# Redesigning a minibinder against an FkbM methyltransferase domain

The target was a methyltransferase FkbM domain-containing protein from Pseudomonadota.

Target sequence: MDALYARFIKPGDLVFDVGAHVGDRIRSFRRLGAHVVAAEPQPALFRTLTVLFGRDDAVTLVPSAVGRVAGTAPMMINLDNPTTSTLSRDFIEASRGAEGWEGQAWSQSLPVDVTTLDELISKHGSPSFIKLDVEGFEAEALAGLSHCVTALSFEFTTIQRAVGLASLERCTALGYTRFCAALGESQRLGEWLNASDVANWLMTLPHSANSGDIYARRD

Starting binder sequence: GDEELERLRRQLRAIIARGPPPGQFAVIRHVLFLLNEAEATDDPDRRQMLLDYAAEYIEVLRQ

Here is the predicted structure of the unmutated complex.
């Protein structure tokens, strides 16, 4: 984890962790000497973050989802697997009957505050790296960004390739020109490609690849 | 302290050994992270809160 993020993060940098969950990436970013703004809308996960990082002056915790526009939105809660809780009803529908997604259930809905990446930048400064892991809401989060920061990453899934493609399209519109991917939890970066080549790679992945992360850099 | 941590690690190893579906991999890794943080801290209150959180997730995973 640290070796991967060291390619994007230097001591003293500001990093955004969007969808921070239990904060395992926050810990890695802090070991690399970064200041972190972490967004997590689920109250139970946010309590965990407060326990781990509430006394660290280099970590700012934001109890909000990140989306296209500021406001309030329903978050669908998977109590049995909070890592799949999502603002995306399309994510839930795509998971139905999908191999590898058996037994997932979103039994509750919770209103959550929504901010934008632009609002976070206005309040906290421009980050050198943004990590997006928001369970099918990545394209919505990127739609709330109007500036090209140095680098970012976003999750893709094989059940929602269209979200990965929309996220790539938004990154291209923002000025990103180089992309690479890491499959699953491997933390091994592939070759740096242009947008067309990484889009084709995403569309040709087998369903069994399940998920991964795409990393974007500006020139 | 150490007895509870080792019990929770055994329970998580048993969950992993049964071959959980890929959709549980992230939660399992988050539980491992919480247990590692609990082992590393010298604050007994933080340690107990982290163990309590890990136990909640482990109970859900065992259902």
């Amino acid at each position: 984890m640290d070796a991967l993020y060291a390619r994007f993060i230097k001591p003293g940098d500001l990093v955004f962790d969007v969808g921070a969950h239990v904060g395992d990436r926050i810990r890695s970013f802090r070991r690399l000497g970064a200041h972190v703004v972490a967004a997590e809308p689920q109250p139970a996960l946010f309590r965990t973050l407060t326990v781990l990082f509430g006394r660290d002056d280099a970590v700012t915790l934001v109890p909000s989802a990140v989306g296209r526009v500021a406001g309030t939105a329903p978050m669908m809660i998977n109590l049995d697997n909070p890592t799949t809780s999502t603002l995306s009803r399309d994510f839930i529908e795509a998971s139905r009957g999908a191999e590898g997604w058996e037994g997932q259930a979103w039994s509750q809905s919770l209103p959550v505050d929504v901010t934008t990446l632009d609002e976070l930048i206005s309040k906290h400064g421009s980050p050198s790296f943004i990590k997006l892991d928001v369970e099918g809401f990545e394209a919505e989060a990127l739609a709330g960004l109007s500036h090209c920061v140095t680098a970012l990453s976003f999750e893709f899934t094989t059940i929602q390739r269209a979200v990965g493609l929309a996220s790539l399209e938004r990154c291209t519109a923002l000025g990103y020109t180089r992309f690479c991917a890491a499959l699953g939890e491997s933390q091994r970066l592939g070759e740096w490609l242009n947008a067309s080549d990484v889009a084709n790679w995403l569309m040709t992945l087998p369903h069994s690849a399940n998920s991964g992360d795409i990393y974007a850099r500006r020139d | 302290g150490d007895e509870e941590l080792e019990r929770l690690r055994r329970q998580l190893r048993a969950i992993i050994a049964r071959g959980p579906p890929p959709g549980q991999f992230a939660v399992i890794r988050h539980v491992l992270f919480l247990l590692n943080e609990a082992e590393a801290t010298d604050d007994p209150d933080r340690r107990q809160m982290l163990l309590d959180y890990a136990a909640e997730y482990i109970e859900v995973l065992r259902q």

All structures were predicted, and each outcome came from comparing computed interfaces rather than from measurement.

## 1. Phe33Tyr and Leu34Phe

In the starting binder, the first parent, Phe33 lay against target Val22, Gly23, Asp24, Arg27 and Leu52, while Leu34, beside it on helix 2, grazed target Val22 and Thr48. The Phe33Tyr and Leu34Phe variant was predicted to bind less tightly than the parent and was dropped.

It could not be placed reliably on the target. Added bulk may have crowded the interface at either position.

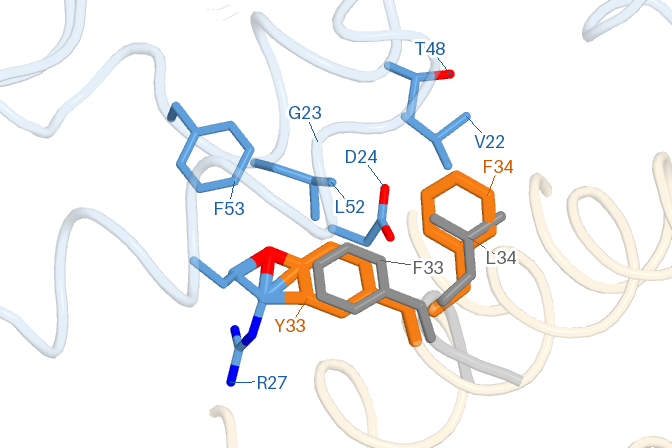
Phe33Tyr and Leu34Phe near target Val22, Arg27 and Leu52, with old side chains gray, new ones orange and target residues blue. Here and below, any dashes link polar atoms that lie close in one sampled model; the text goes by what most predictions agree on, which may be fewer bonds.

## 2. Ala26Lys

Ala26, on binder helix 2, rested against target Thr83. With Ala26Lys, the modelled binder held the target far more firmly, and this variant became the parent.

Lysine kept the contact with Thr83 and formed salt bridges to target Asp133, Glu135 and Glu155. Its long, flexible side chain probably delivered a positive charge to an acidic cluster that alanine could neither reach nor complement.

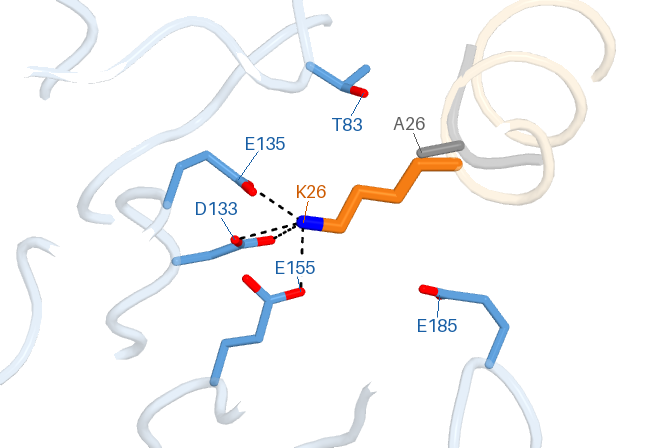
Ala26Lys with target Thr83, Asp133, Glu135 and Glu155.

## 3. Tyr57Phe

Tyr57, on binder helix 3, touched target Pro82. Tyr57Phe, which removed only a hydroxyl, was computed to reduce affinity and was not kept.

Phenylalanine still met Pro82. Binder Gly23 lost its backbone hydrogen bond to target Asn81, while binder Arg46 and Tyr53 gained hydrogen bonds to the target backbone. The binder may have shifted, but these mixed effects did not clearly explain the loss.

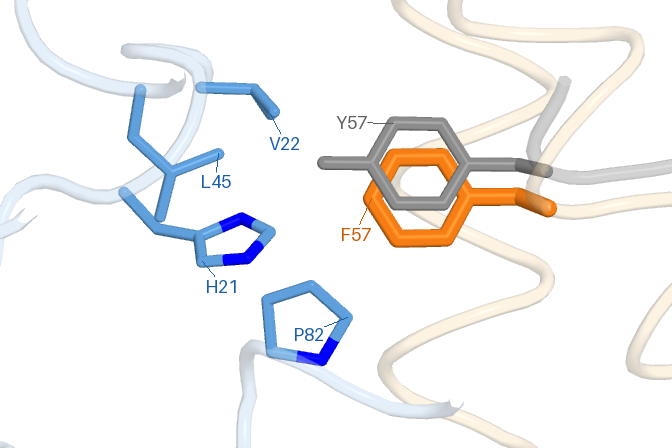
Tyr57Phe with target His21, Val22, Leu45 and Pro82.

## 4. Val27Thr, Leu50Phe and Tyr57Leu

Binder Val27 contacted target Asn81 and Thr83 from helix 2, while Leu50 and Tyr57 on helix 3 met target Leu52 and Pro82, respectively. Applied together, the changes yielded a looser predicted binder, so the parent stayed.

Phe50 reached target Val51 as well as Leu52, but Thr27 and Leu57 only brushed their partners, and binder Gly23 lost its bond to Asn81. Those losses plausibly outweighed the gain.

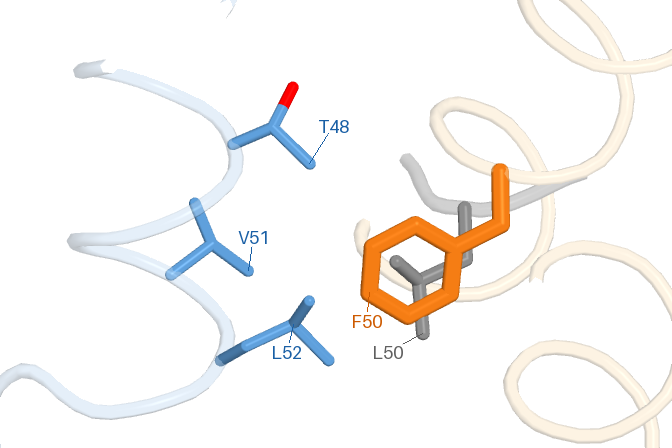
Leu50Phe with target Thr48, Val51 and Leu52.

## 5. Met49Ala

Met49, on binder helix 3, leaned on target Val51. Predicted binding after Met49Ala was stronger, and the change was carried forward.

Alanine still touched Val51, and binder Tyr53 now did too. Trimming a long side chain may have let the helix settle more comfortably against this nonpolar patch.

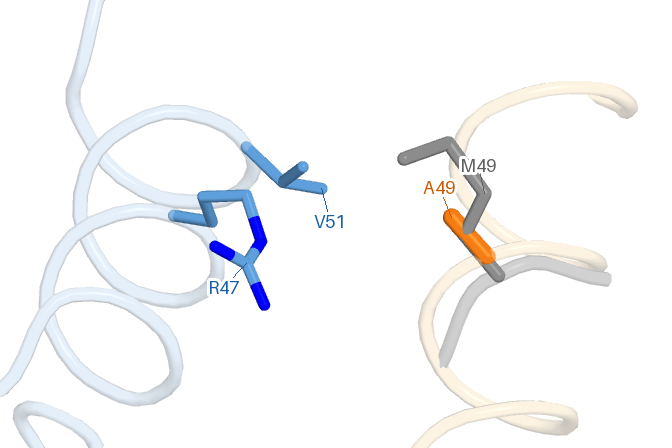
Met49Ala with target Arg47 and Val51.

## 6. Gly23Gln

Binder Gly23, near the start of helix 2, used its backbone to hydrogen-bond with target Asn81 and Gly100. The Gly23Gln variant was predicted to bind about as tightly as the parent, which was retained.

Glutamine lay against target Gly100, Trp101 and Asn210 and hydrogen-bonded to Asn210, but the glycine's backbone bonds disappeared. The exchange apparently came out even.

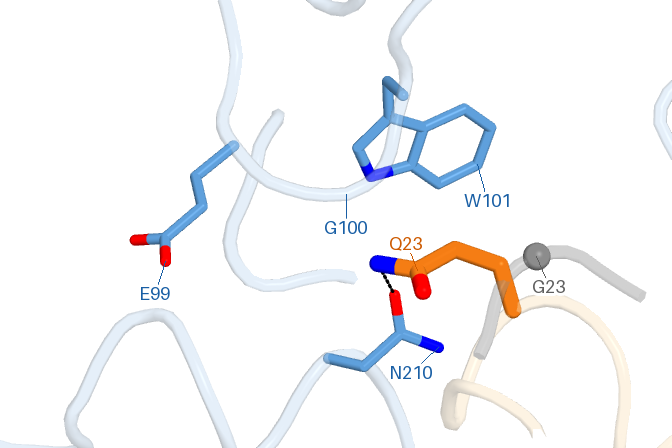
Gly23Gln with target Gly100, Trp101 and Asn210.

## 7. His30Thr and Tyr57His

Binder His30, midway along helix 2, sat against target His21 and Val22, and binder Tyr57 against target Pro82. With His30Thr and Tyr57His, the binder was expected to hold the target far less firmly, and both were discarded.

Thr30 kept the same partners, but His57 scarcely reached Pro82, and binder Leu50 and Tyr53 lost contact with target Val51. Helix 3 may have loosened, although neither change was tested alone.

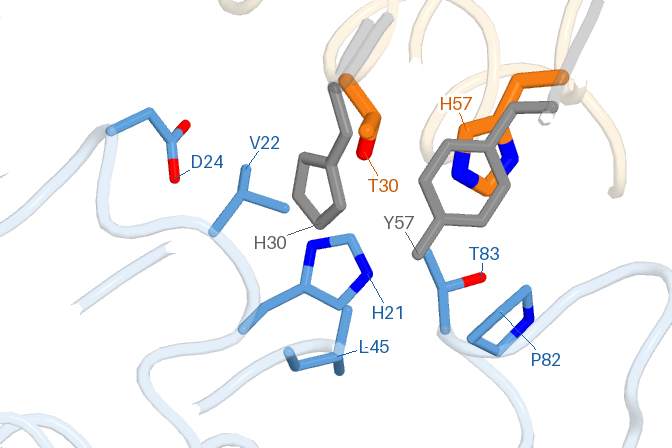
His30Thr and Tyr57His with target His21, Val22 and Pro82.

## 8. Phe33His, Leu34Lys and Glu37Gln

Along binder helix 2, Phe33 covered the patch around target Val22 and Leu52, Leu34 touched Val22, and Glu37 met Leu52 and formed a salt bridge with target Arg27. The combined changes were computed to reduce affinity sharply, leaving the parent in place.

No dependable binding arrangement emerged. Putting polar groups on a nonpolar patch while removing the charge that paired with Arg27 was a likely cause.

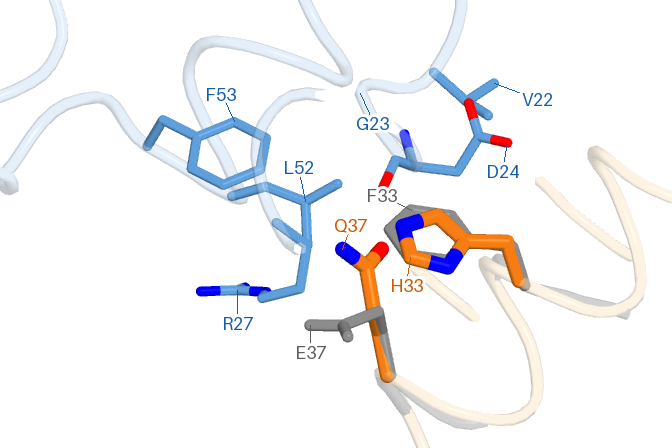
Phe33His and Glu37Gln, laid onto the parent's pose, with target Val22, Arg27 and Leu52.

## 9. Gly23Gln, Arg46Lys and Tyr53Met

Binder Gly23 made backbone hydrogen bonds to target Asn81 and Gly100. On helix 3, Arg46 sat near the like charge of target Arg27, and Tyr53 touched target Thr48 and Val51. Together, the changes yielded a tighter predicted binder, which became the parent.

Gln23 repeated its contacts from variant 6, Lys46 lay against target Val51 and Leu52 while remaining near Arg27, and Met53 met target Leu45. Binder Arg29 gained a hydrogen bond to the backbone of target Glu185, and binder Tyr57 gained one to target His21. Since Gly23Gln alone had been neutral, the benefit probably required one or both helix 3 changes.

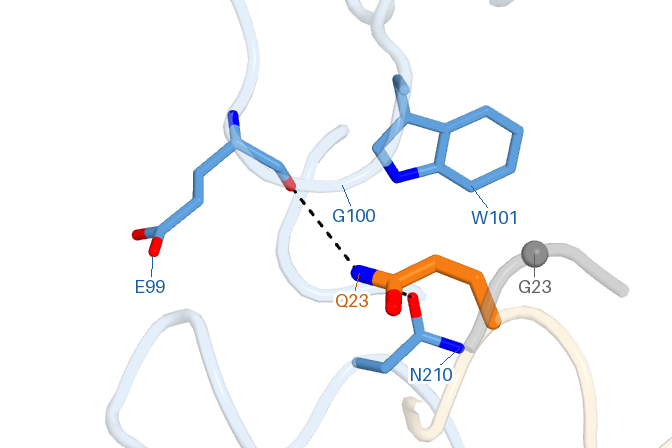
Gly23Gln with target Glu99, Gly100, Trp101 and Asn210.

## 10. Tyr57Gln

Binder Tyr57 now hydrogen-bonded to target His21 and rested on both His21 and Pro82. Computed binding after Tyr57Gln was about the same, and the parent was kept.

Glutamine only skimmed those residues, but binder Ala49 and Gln63 picked up contacts with target Val51 and Asp80, respectively. These may have compensated; in this parent, the aromatic ring appeared dispensable.

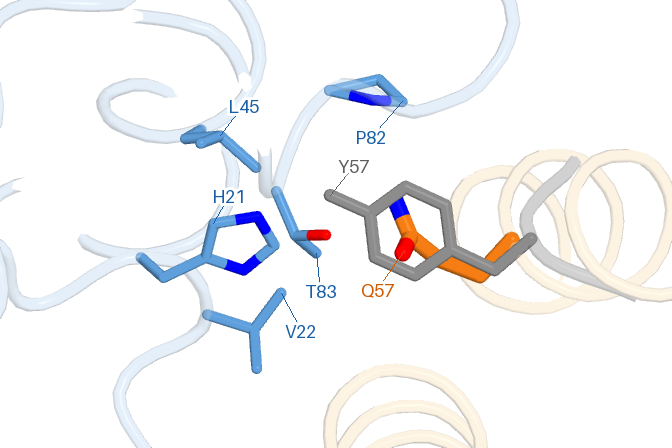
Tyr57Gln with target His21, Pro82 and Thr83.

## 11. Val27Ala, Phe33Tyr and Gln63Phe

Binder Val27 touched target Thr83, Phe33 spanned the patch between target Val22 and Leu52, and the binder's terminal Gln63 grazed target Asp80. This variant was predicted to bind less tightly than the parent and was set aside.

Ala27 hardly reached Thr83, Tyr33 lost Leu52, and Phe63 found no lasting partner. Binder Gln23 also let go of target Asn210. Poorer packing along helix 2 seemed the likeliest cause, though no single change could be blamed.

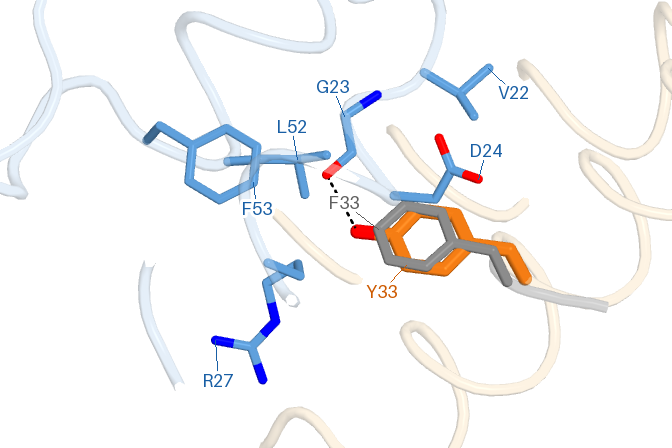
Phe33Tyr with target Val22, Asp24, Arg27 and Leu52.

## 12. Leu34His

Binder Leu34 made a nonpolar contact with target Val22. With Leu34His, the modelled binder held the target far less firmly, so leucine stayed.

Histidine still touched Val22, but binder Met53 lost target Leu45 and binder Tyr57 lost target His21. A polar ring here may have disturbed the seating of neighbouring helix 3, suggesting that a residue can matter well beyond its own contacts.

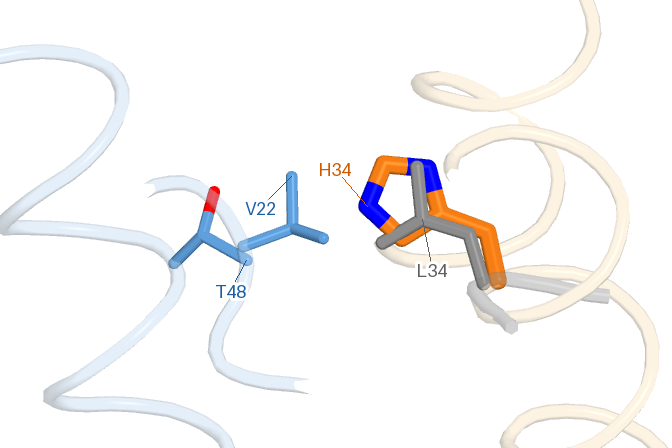
Leu34His with target Val22 and Thr48.

## 13. Gln23Asn, Lys26Asn and Tyr57Asn

Binder Gln23 engaged target Gly100, Trp101 and Asn210, Lys26 paired with the target's acidic cluster, and Tyr57 met target His21 and Pro82. Predicted binding after all three became asparagine was far weaker, and none of the changes was kept.

The binder's position on the target became uncertain. Given variant 2, losing the lysine's charge and reach probably contributed, but its share could not be separated from the others.

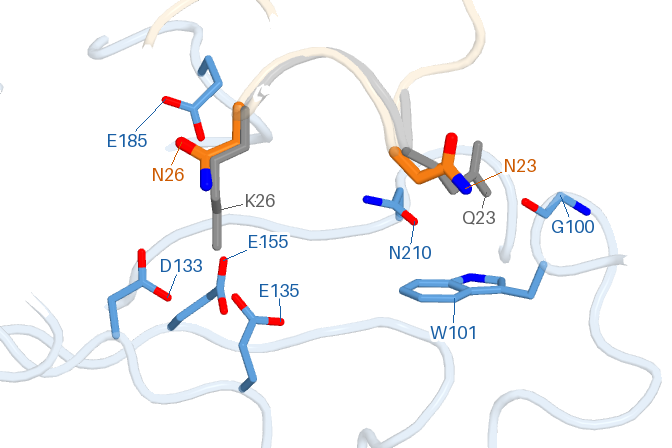
Lys26Asn and Gln23Asn, laid onto the parent's pose, with target Trp101, Asp133, Glu135, Glu155 and Asn210.

## 14. His30Ser and Glu56Val

Binder His30 lay against target His21 and Val22, whereas Glu56 on helix 3 had no consistent target contact. His30Ser with Glu56Val was computed to enhance affinity, and the variant became the parent.

Ser30 hydrogen-bonded to His21 and still touched Val22, while binder Leu50 and Met53 gained target Val51 and Ala44, respectively. Val56 remained without a steady partner. A small hydrogen-bonding residue may have allowed a closer fit, but removing a negative charge at position 56 could also have helped. The similar threonine had formed no such bond in variant 7, in a different background.

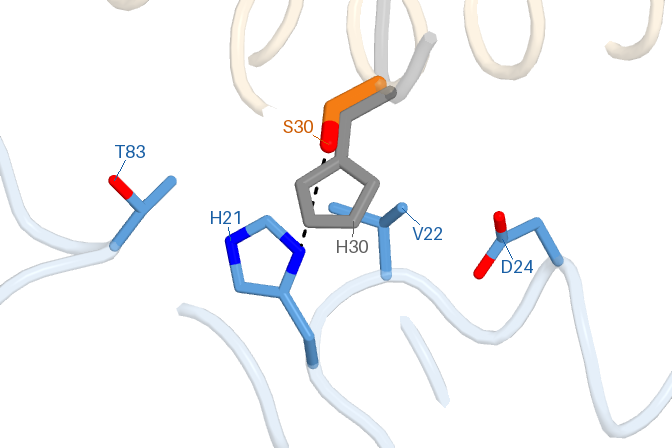
His30Ser with target His21, Val22, Asp24 and Thr83.

## 15. Gln23Met and Glu37Asp

Binder Gln23 hydrogen-bonded to target Asn210 and the backbone of target Glu99, while binder Glu37 paired with target Arg27 and touched target Leu52. The two changes yielded a looser predicted binder and were not adopted.

Met23 lay against target Asn81, Trp101 and Gln104 without hydrogen bonds. The shorter Asp37 kept the salt bridge but lost Leu52, as did binder Phe33. Either the missing polar bonds or the reduced packing could have accounted for the decline.

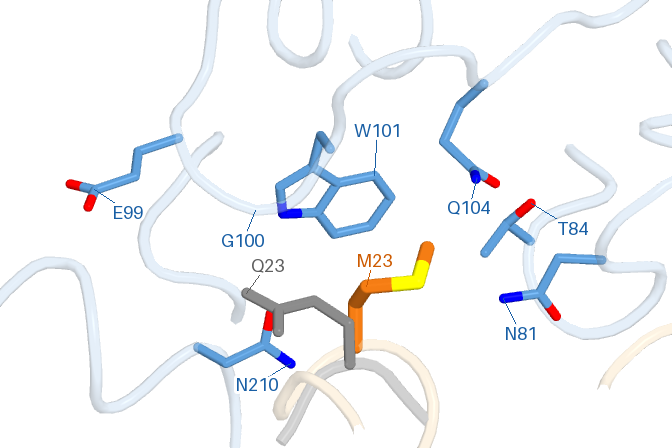
Gln23Met with target Asn81, Glu99, Trp101, Gln104 and Asn210.

## 16. Leu32Lys

Leu32, on binder helix 2, made no persistent contact with the target. The Leu32Lys variant was predicted to bind about as tightly as the parent and was not carried forward.

Lysine found no partner either. Unlike at position 26, the added charge presumably had no acidic target residue within easy reach.

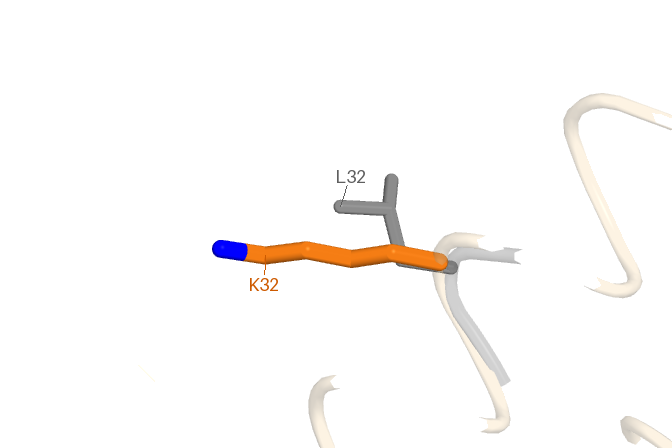
Leu32Lys, with no target residue close enough to be drawn.

## The resulting design and what the target wanted

The best design was variant 14, predicted to bind far more tightly than the starting binder. It carried Gly23Gln, Ala26Lys, His30Ser, Arg46Lys, Met49Ala, Tyr53Met and Glu56Val.

Final binder sequence: GDEELERLRRQLRAIIARGPPPQQFKVIRSVLFLLNEAEATDDPDKRQALLDMAAVYIEVLRQ

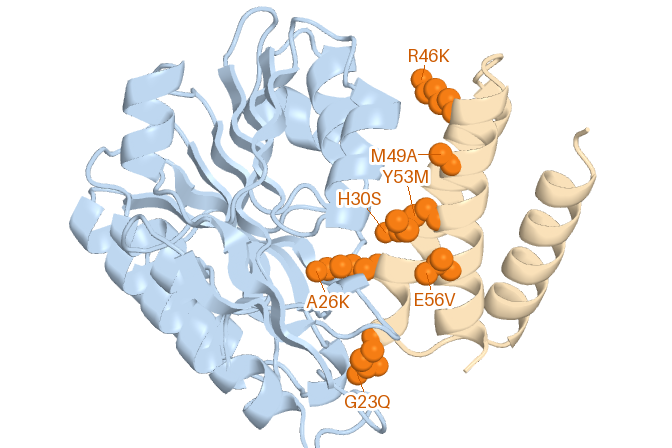
The whole final complex, with the target pale blue, the binder pale orange and side chains that differ from the start as orange spheres.

Most clearly, the predictions favored a long, positive side chain at binder position 26, reaching target Asp133, Glu135 and Glu155. On the same helix, they favored keeping nonpolar Val27 against target Thr83, and Phe33 and Leu34 around target Val22. The best design flanked these with salt bridges from binder Arg29 to target Glu185 and from binder Glu37 to target Arg27. Its Gln23 and Ser30 hydrogen-bonded to target Asn210 and His21, respectively, although neither was shown to help alone.

On helix 3, the predictions favored a small residue at position 49 and, as part of a combination, flexible Lys46 and Met53. With binder Leu50, the latter two lined the target helix running from Ala44 to Leu52. Binder position 57 suited tyrosine and tolerated glutamine, whereas phenylalanine fared worse in an earlier parent.

The predictions disfavored histidine at binder position 34, as well as combinations that removed the charge at 26, put a more polar ring at 33, replaced the valine at 27 with alanine or threonine, or shortened or neutralized the glutamate at 37.